# Designing a minibinder for 5-carboxymethyl-2-hydroxymuconate isomerase

The target is bacterial 5-carboxymethyl-2-hydroxymuconate isomerase.

Target sequence: MPHIVIEGPVSVEKFYQHFEVISRRQDDTIFKVKDVFINQEKDRVLLESIVVEDRILHVFYMVLTQQEMERVTVRLDPLTSPEKTAGVKRLIALIGHKLKSQHPDCRYSAHNLAGYLLP

Starting binder sequence: GYWARRLRQRIEGFQFLAQLFHDQGSDVTGFRARAQKIIAKSGTRDSALLRRLKNQMDALIDELMAAN

The two are predicted to dock like this:
Amino acid sequence: MPHIVIEGPVSVEKFYQHFEVISRRQDDTIFKVKDVFINQEKDRVLLESIVVEDRILHVFYMVLTQQEMERVTVRLDPLTSPEKTAGVKRLIALIGHKLKSQHPDCRYSAHNLAGYLLP
Amino acid sequence: GYWARRLRQRIEGFQFLAQLFHDQGSDVTGFRARAQKIIAKSGTRDSALLRRLKNQMDALIDELMAAN
């Protein structure tokens, strides 16, 4: 299961508050994150996500979980989990990068997306 | 079946892309009309026809992407 762990001062609530719709095309792949939801305890964010790759539409949720004040994970929702294609992995990596960019004192502490992570 | 599922996936991909480009200001009317001709034949159980329709949808999607 593709995932990213970010450690340092990082907040899923801050990510939710500053969320901007993602809609981009790279080569023949379309990436879209069309909506964002946060739970009442504000420790879990769901991203309504879309990848069109090789003429196939993938619709799924990504889940950002605040595990501690200094630890956030980015994962696919297991109930909507798509085929783990290159495009799906690239979108997960983009979300991890946006989290890290919003929180400049953070680092990637664990992942299984070698070759996809953005500096 | 196999070819019916693959064709359905392509139709869904086309429909999403056509709406996306329409929302961006593109005229997709011709593409949608061509897709409807393929969709009208897609209820068949003929695997060879389904494969040919899938190939036609692939080409249509490729043209749509190239135009936008």

Every structure and binding outcome described here comes from computational prediction rather than measurement.

Design 1. The substitution p.Glu12Lys reverses a charge in the binder's first helix, where Glu12 only grazes target Leu57. Predicted affinity is essentially unchanged, so the starting binder remains the parent sequence, the best so far and the base for further substitutions. Lys12 is just as peripheral, which probably explains the tolerance, although binder Gln9 now meets target Ile56.

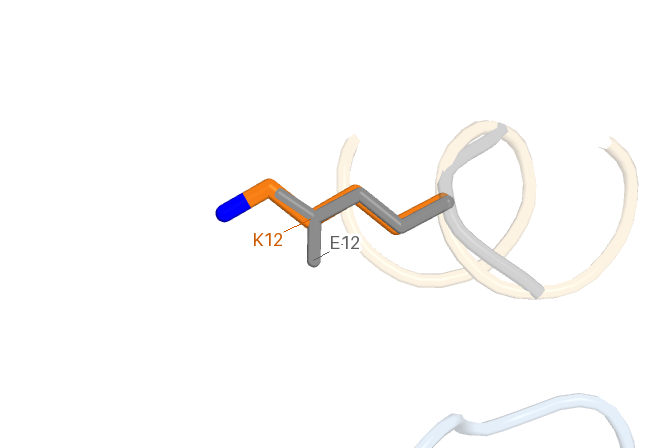
The site of p.Glu12Lys, with the old side chain gray and the new one orange; target residues, blue in close-ups, are too distant to appear here. Here and below, any dashes link polar atoms that lie close in one sampled model; a bond that most other predictions lack is treated as absent in the text.

Design 2. Two substitutions in the third helix come together, p.Asp58Gln and p.Met65Gln. Asp58 forms a salt bridge with target Arg55, while Met65 lies against target Arg25, Asp28 and Ile30. Predicted affinity decreases sharply, and the pair is dropped. The binder cannot be placed reliably, perhaps through loss of charge, loss of hydrophobic contact or both.

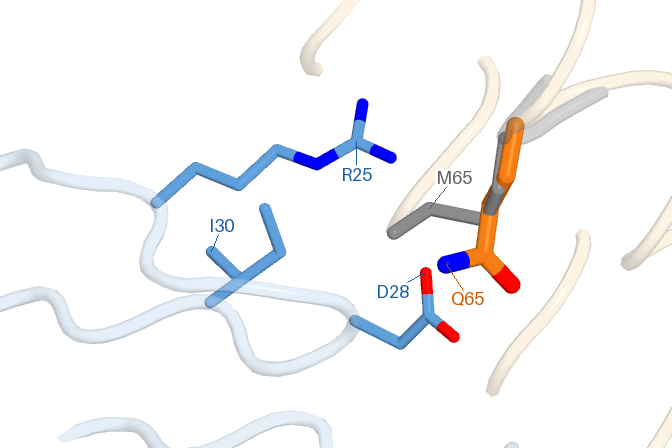
The p.Met65Gln substitution overlaid on the parent's pose, with target Arg25, Asp28 and Ile30.

Design 3. In the first helix, p.Arg10Gln shortens and neutralizes a side chain that rests against target Arg55 and Ile56. The modelled interaction gets much weaker. Gln10 still reaches Arg55 but not Ile56, and binder Asp58 loses its salt bridge. Arginine's length or charge may help organize the contacts around this target loop.

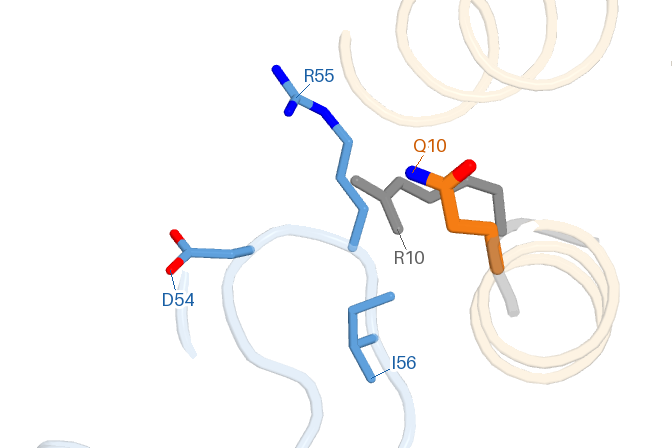
The site of p.Arg10Gln beside target Asp54, Arg55 and Ile56.

Design 4. Binder Asp62, in the third helix, also forms a salt bridge with target Arg55, and p.Asp62Ser makes it small and neutral. This is expected to reduce affinity greatly. No dependable binding geometry emerges, which suggests that a hydroxyl cannot stand in for a negative charge next to the arginine.

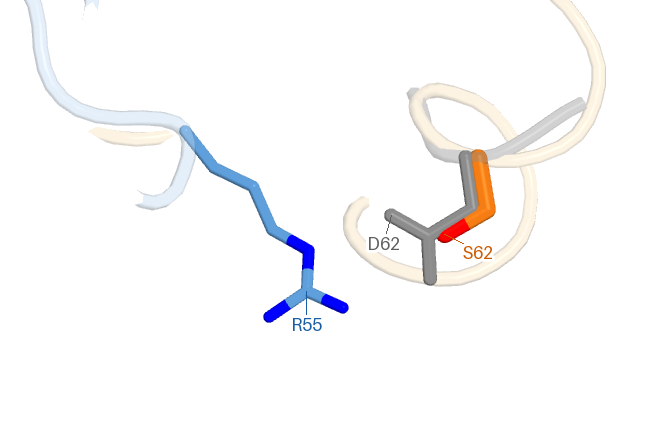
The p.Asp62Ser substitution overlaid on the parent's pose, near target Arg55.

Design 5. With p.Asp58Trp, a large aromatic side chain replaces the other binder aspartate paired with target Arg55. The change is computed to be highly unfavorable, and the binder's position becomes uncertain. Tryptophan removes the charge and may also crowd the loop, and either could be responsible.

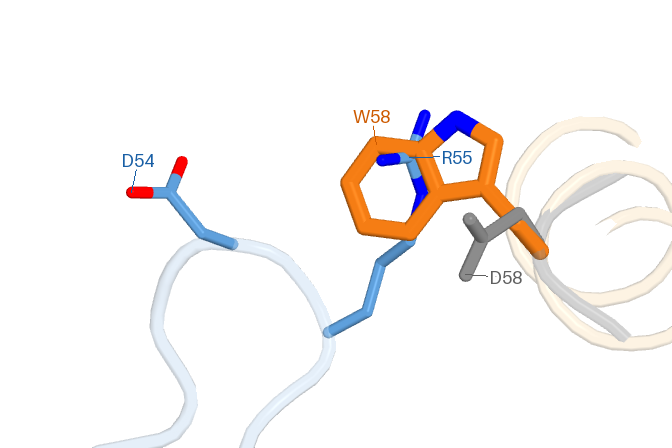
The p.Asp58Trp substitution overlaid on the parent's pose, with target Asp54 and Arg55.

Design 6. In the first helix, p.Phe16Met replaces a ring that covers Ile50, Val52 and Leu57, a hydrophobic patch on the target's strands. Predicted affinity decreases. The binder adopts a different pose, with Met16 against target Arg55 instead. A flexible methionine seems less able than a broad ring to hold the binder on the patch.

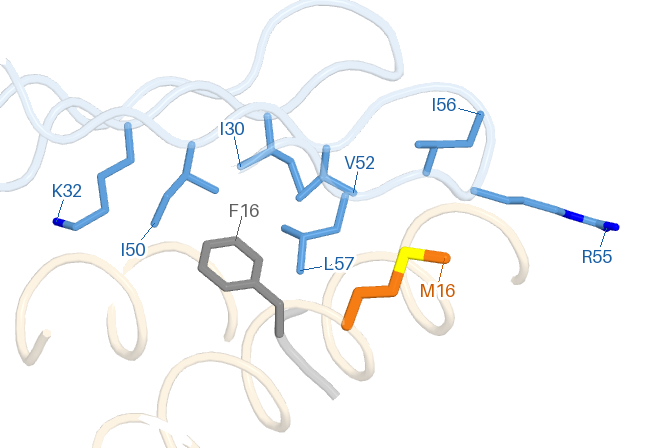
The site of p.Phe16Met, with target residues including Ile50, Val52, Arg55 and Leu57.

Design 7. At the same binder position, p.Phe16Val trades the ring over target Ile50, Val52 and Leu57 for a short, branched side chain. This is expected to hurt binding badly, and no reliable pose is found. Valine is hydrophobic but probably too small to span the patch, and it is also less suited to a helix.

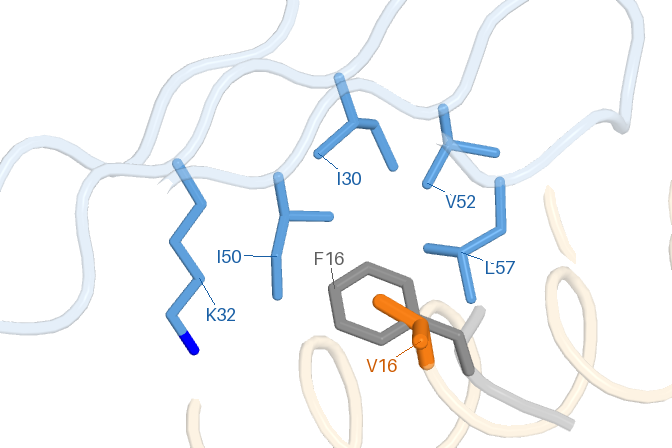
The site of p.Phe16Val, with target Ile30, Lys32, Ile50, Val52 and Leu57.

Design 8. One helical turn along, p.Leu20Phe enlarges a binder residue that touches target Ile30. The modelled interaction stays about as strong, and the parent sequence is retained. Phe20 keeps that contact and adds target Ser23 and Arg24, while binder Leu17 also reaches Ile30. There appears to be room for a ring, but extra contacts need not improve predicted affinity.

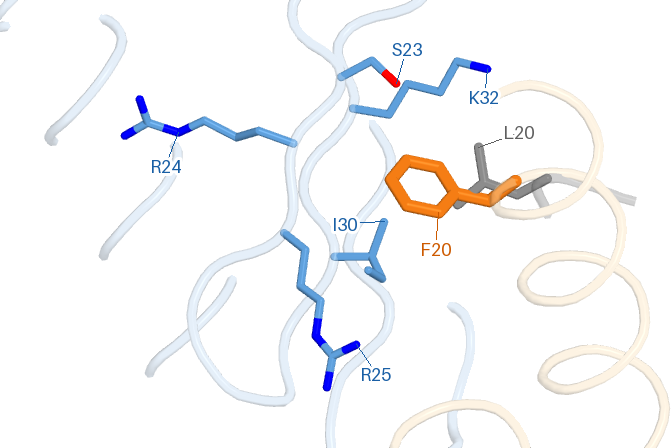
The site of p.Leu20Phe, with target Ser23, Arg24, Arg25, Ile30 and Lys32.

Design 9. The substitution p.Asp62Tyr puts a neutral aromatic residue where the binder has a salt bridge to target Arg55. Predicted affinity decreases steeply, with no trustworthy placement of the binder. Since small serine and large tyrosine fare alike, the missing charge is a likelier cause than size.

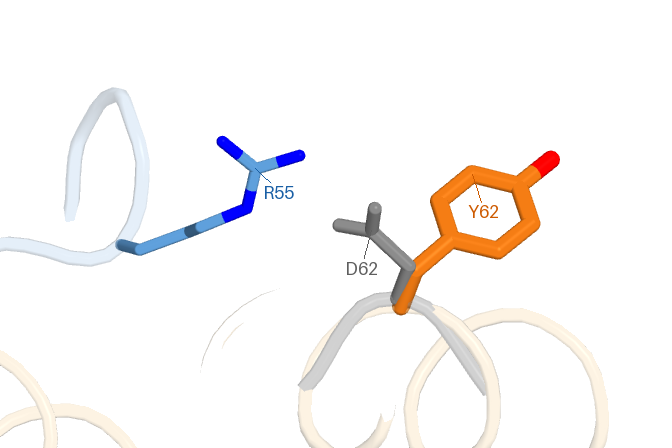
The p.Asp62Tyr substitution overlaid on the parent's pose, near target Arg55.

Design 10. With p.Leu20Gly, the first helix gives up a side chain that sits on target Ile30. The modelled interaction gets far weaker, and the pose is uncertain. Leucine and phenylalanine both offer a hydrophobic surface here, whereas glycine probably leaves Ile30 less covered and may loosen the helix.

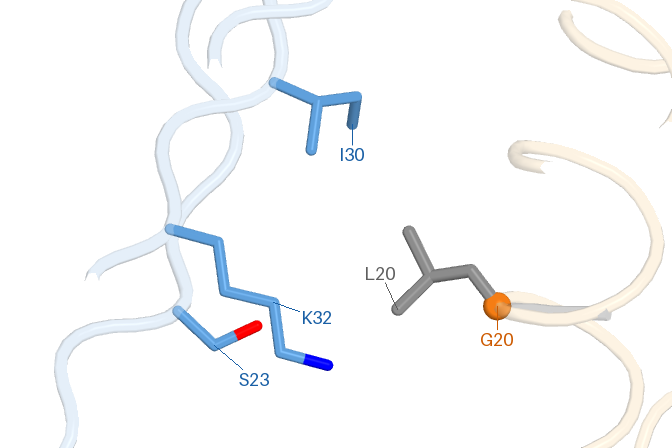
The p.Leu20Gly substitution overlaid on the parent's pose, with target Ser23, Ile30 and Lys32.

Design 11. Near the end of the third helix, p.Met65Asp replaces a residue that contacts target Arg25, Asp28 and Ile30 and makes a backbone hydrogen bond to Arg25. This is computed to be very unfavorable, and no convincing complex forms. A short, charged aspartate is likely a poor partner for Ile30 and may be repelled by Asp28.

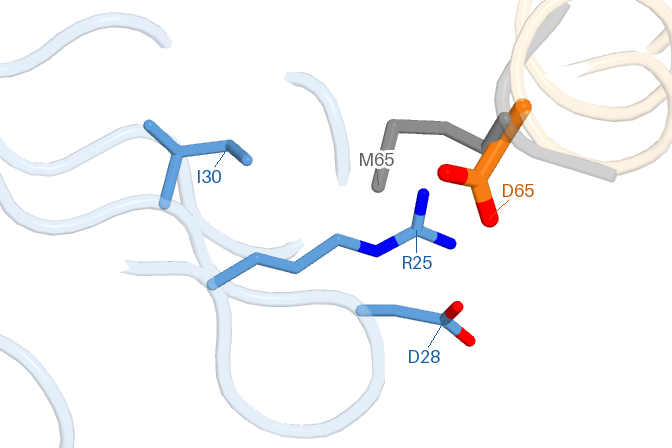
The p.Met65Asp substitution overlaid on the parent's pose, with target Arg25, Asp28 and Ile30.

Design 12. The pair p.Asp58Glu and p.Asp62Leu alters the binder's acidic partners for target Arg55, lengthening one and making the other hydrophobic. Together they are expected to reduce affinity severely, leaving the pose unresolved. Losing the charge at position 62 would fit the earlier results, but the glutamate's share cannot be separated.

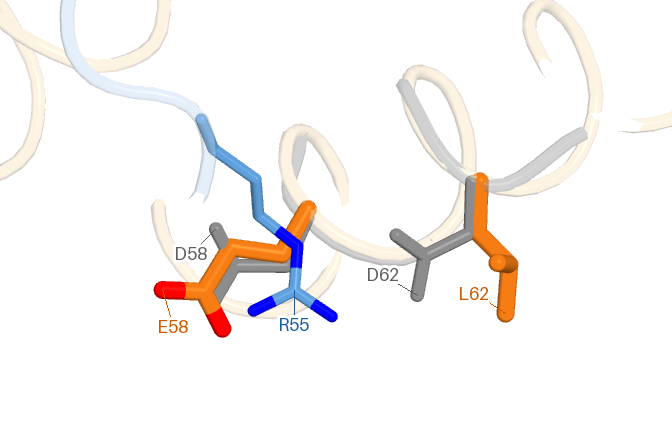
The p.Asp58Glu and p.Asp62Leu substitutions overlaid on the parent's pose, near target Arg55.

Design 13. Here p.Phe21Met accompanies p.Asp58Glu. Binder Phe21, in the first helix, only brushes target Arg25, while Asp58 pairs with target Arg55. Predicted affinity decreases greatly, and the binder has no well-defined position. Glutamate may be too long despite keeping the charge, or the ring may matter more than its light contact suggests.

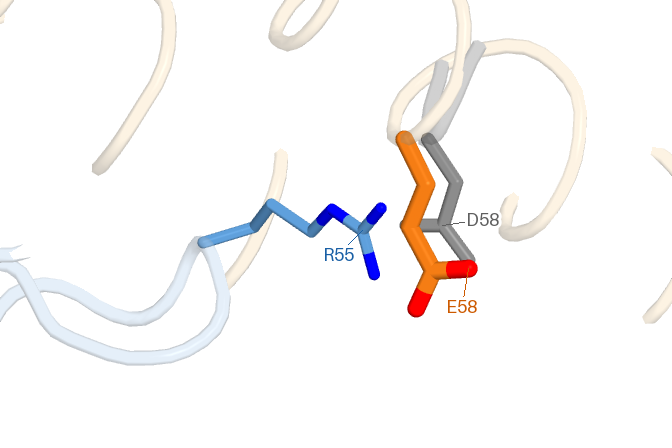
The site of p.Asp58Glu beside target Arg55.

Design 14. The substitutions p.Gly13Ala and p.Ser47Glu arrive together. Gly13, in the first helix, makes only marginal contact with target Arg55 and Leu57, and Ser47, in the third, has no consistent contact with the target. Predicted affinity increases, and both enter the parent sequence. Ala13 nestles against target Arg55 and Ile56, binder Arg10 lets go of Ile56, and Glu47 stays off the interface. The added methyl group may fill a gap and steady the helix, though neither substitution is tested alone.

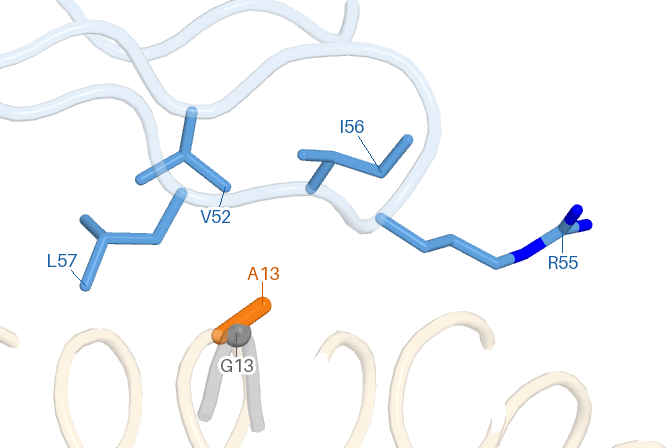
The site of p.Gly13Ala, with target Val52, Arg55, Ile56 and Leu57.

Design 15. On this new parent sequence, p.Met65Phe places a ring where methionine meets target Arg25, Asp28 and Ile30. The modelled interaction gets stronger, and the substitution is carried forward. Phe65 keeps the same partners and the backbone hydrogen bond, while binder Asp62 now lies near the like charge of target Asp28. A flat, rigid ring plausibly fits this surface better, enough to outweigh any repulsion.

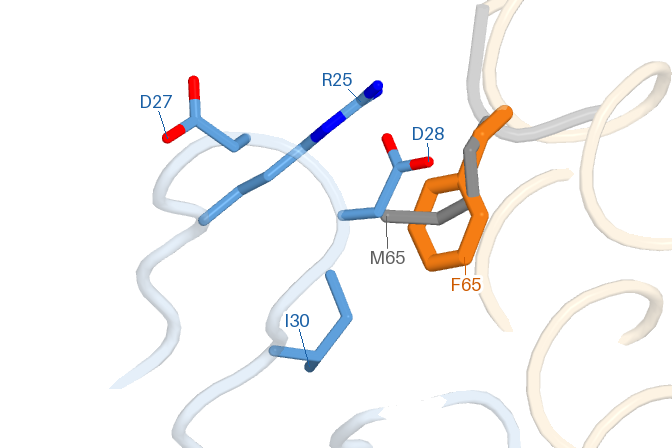
The site of p.Met65Phe, with target Arg25, Asp27, Asp28 and Ile30.

Design 16. The single substitution p.Phe21Leu removes the first-helix ring that skims target Arg25. It is expected to hurt binding severely and is not kept. Leu21 has no persistent target contact, but so small a difference does not explain the result. Phe21 may instead support the binder's own fold.

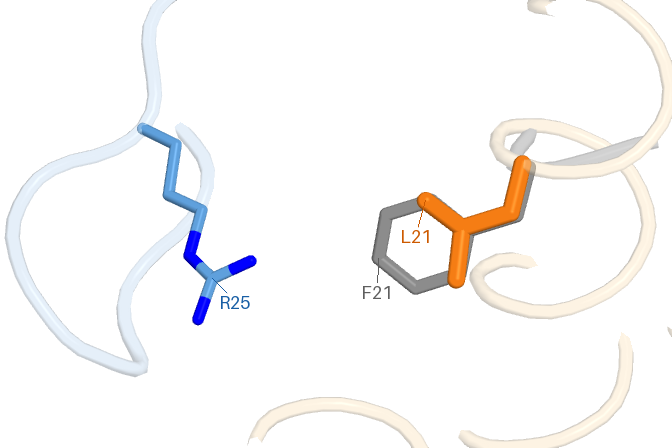
The site of p.Phe21Leu beside target Arg25.

Design 17. This design combines p.Phe16Leu, at the binder's contact with target Ile50, Val52 and Leu57, and p.Asp62Glu, at its salt bridge with target Arg55 near Asp28. The combination is computed to be strongly unfavorable, with no credible pose. Hydrophobicity and charge are both preserved, so shape or reach probably matters at one or both positions.

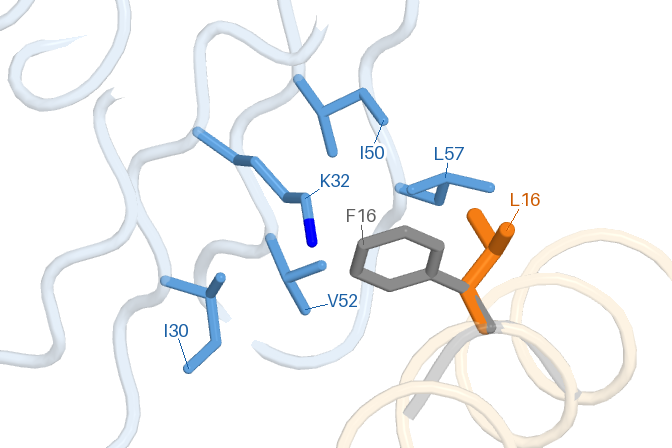
The p.Phe16Leu substitution overlaid on the parent's pose, with target residues including Ile50, Val52 and Leu57.

Design 18. The binder gains two acids through p.Ala13Asp and p.Phe65Asp. Ala13 sits against target Arg55 and Ile56, and Phe65 against target Arg25, Asp28 and Ile30. The modelled interaction gets much weaker, and the parent sequence stands. The binder cannot be placed with confidence, as with aspartate at position 65 in design 11, so that substitution may suffice and the effect of Asp13 is unknown.

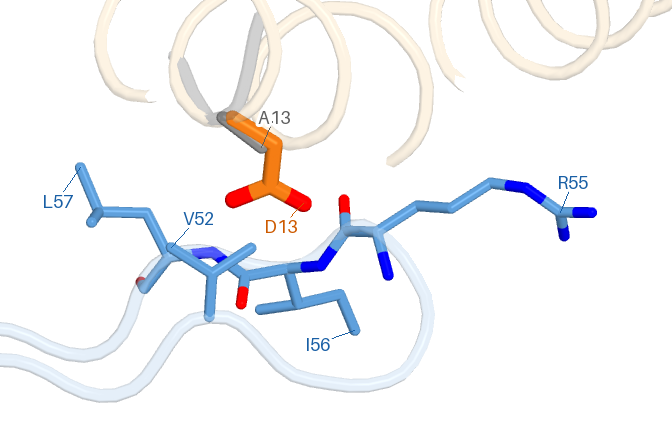
The p.Ala13Asp substitution overlaid on the parent's pose, with target Val52, Arg55, Ile56 and Leu57.

The best binder overall is design 15, which carries p.Gly13Ala, p.Ser47Glu and p.Met65Phe. Its interface is predicted with confidence, and its modelled interaction is far stronger than that of the starting binder.

Final binder sequence: GYWARRLRQRIEAFQFLAQLFHDQGSDVTGFRARAQKIIAKSGTRDEALLRRLKNQMDALIDELFAAN

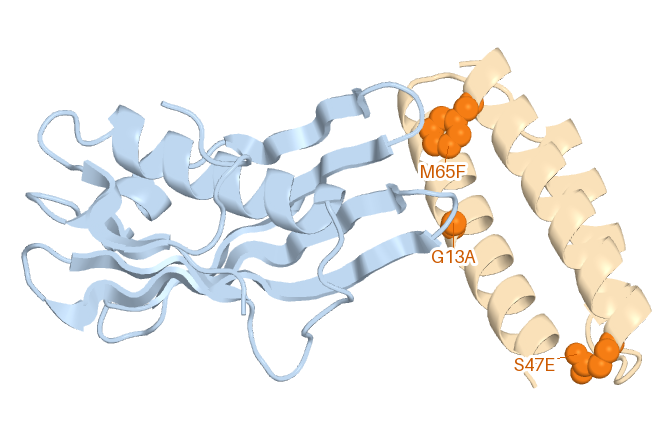
The whole final complex, with the target pale blue, the binder pale orange and side chains that differ from the start as orange spheres.

The predictions favor a binder that covers the target's hydrophobic strand residues with sizeable nonpolar side chains. Binder Phe16 suits target Ile50, Val52 and Leu57 better than methionine or valine does, with binder Leu17 alongside on Val52. Leucine or phenylalanine serves at binder position 20, over target Ile30. At position 65, phenylalanine is preferred to methionine against target Arg25, Asp28 and Ile30.

They also favor surrounding target Arg55 with binder Arg10, Ala13, Asp58, Ile61 and Asp62. In the final model Asp62 supplies the salt bridge, while Asp58 touches the arginine without one. Alanine at position 13 is favored over glycine, at least in the company of Glu47.

On the binder, the predictions argue against neutralizing Asp62, putting tryptophan at position 58, trading Arg10 for glutamine, shrinking the side chains at 16 or 20, or placing aspartate at 65. They also favor keeping Phe21, even though it hardly reaches the target.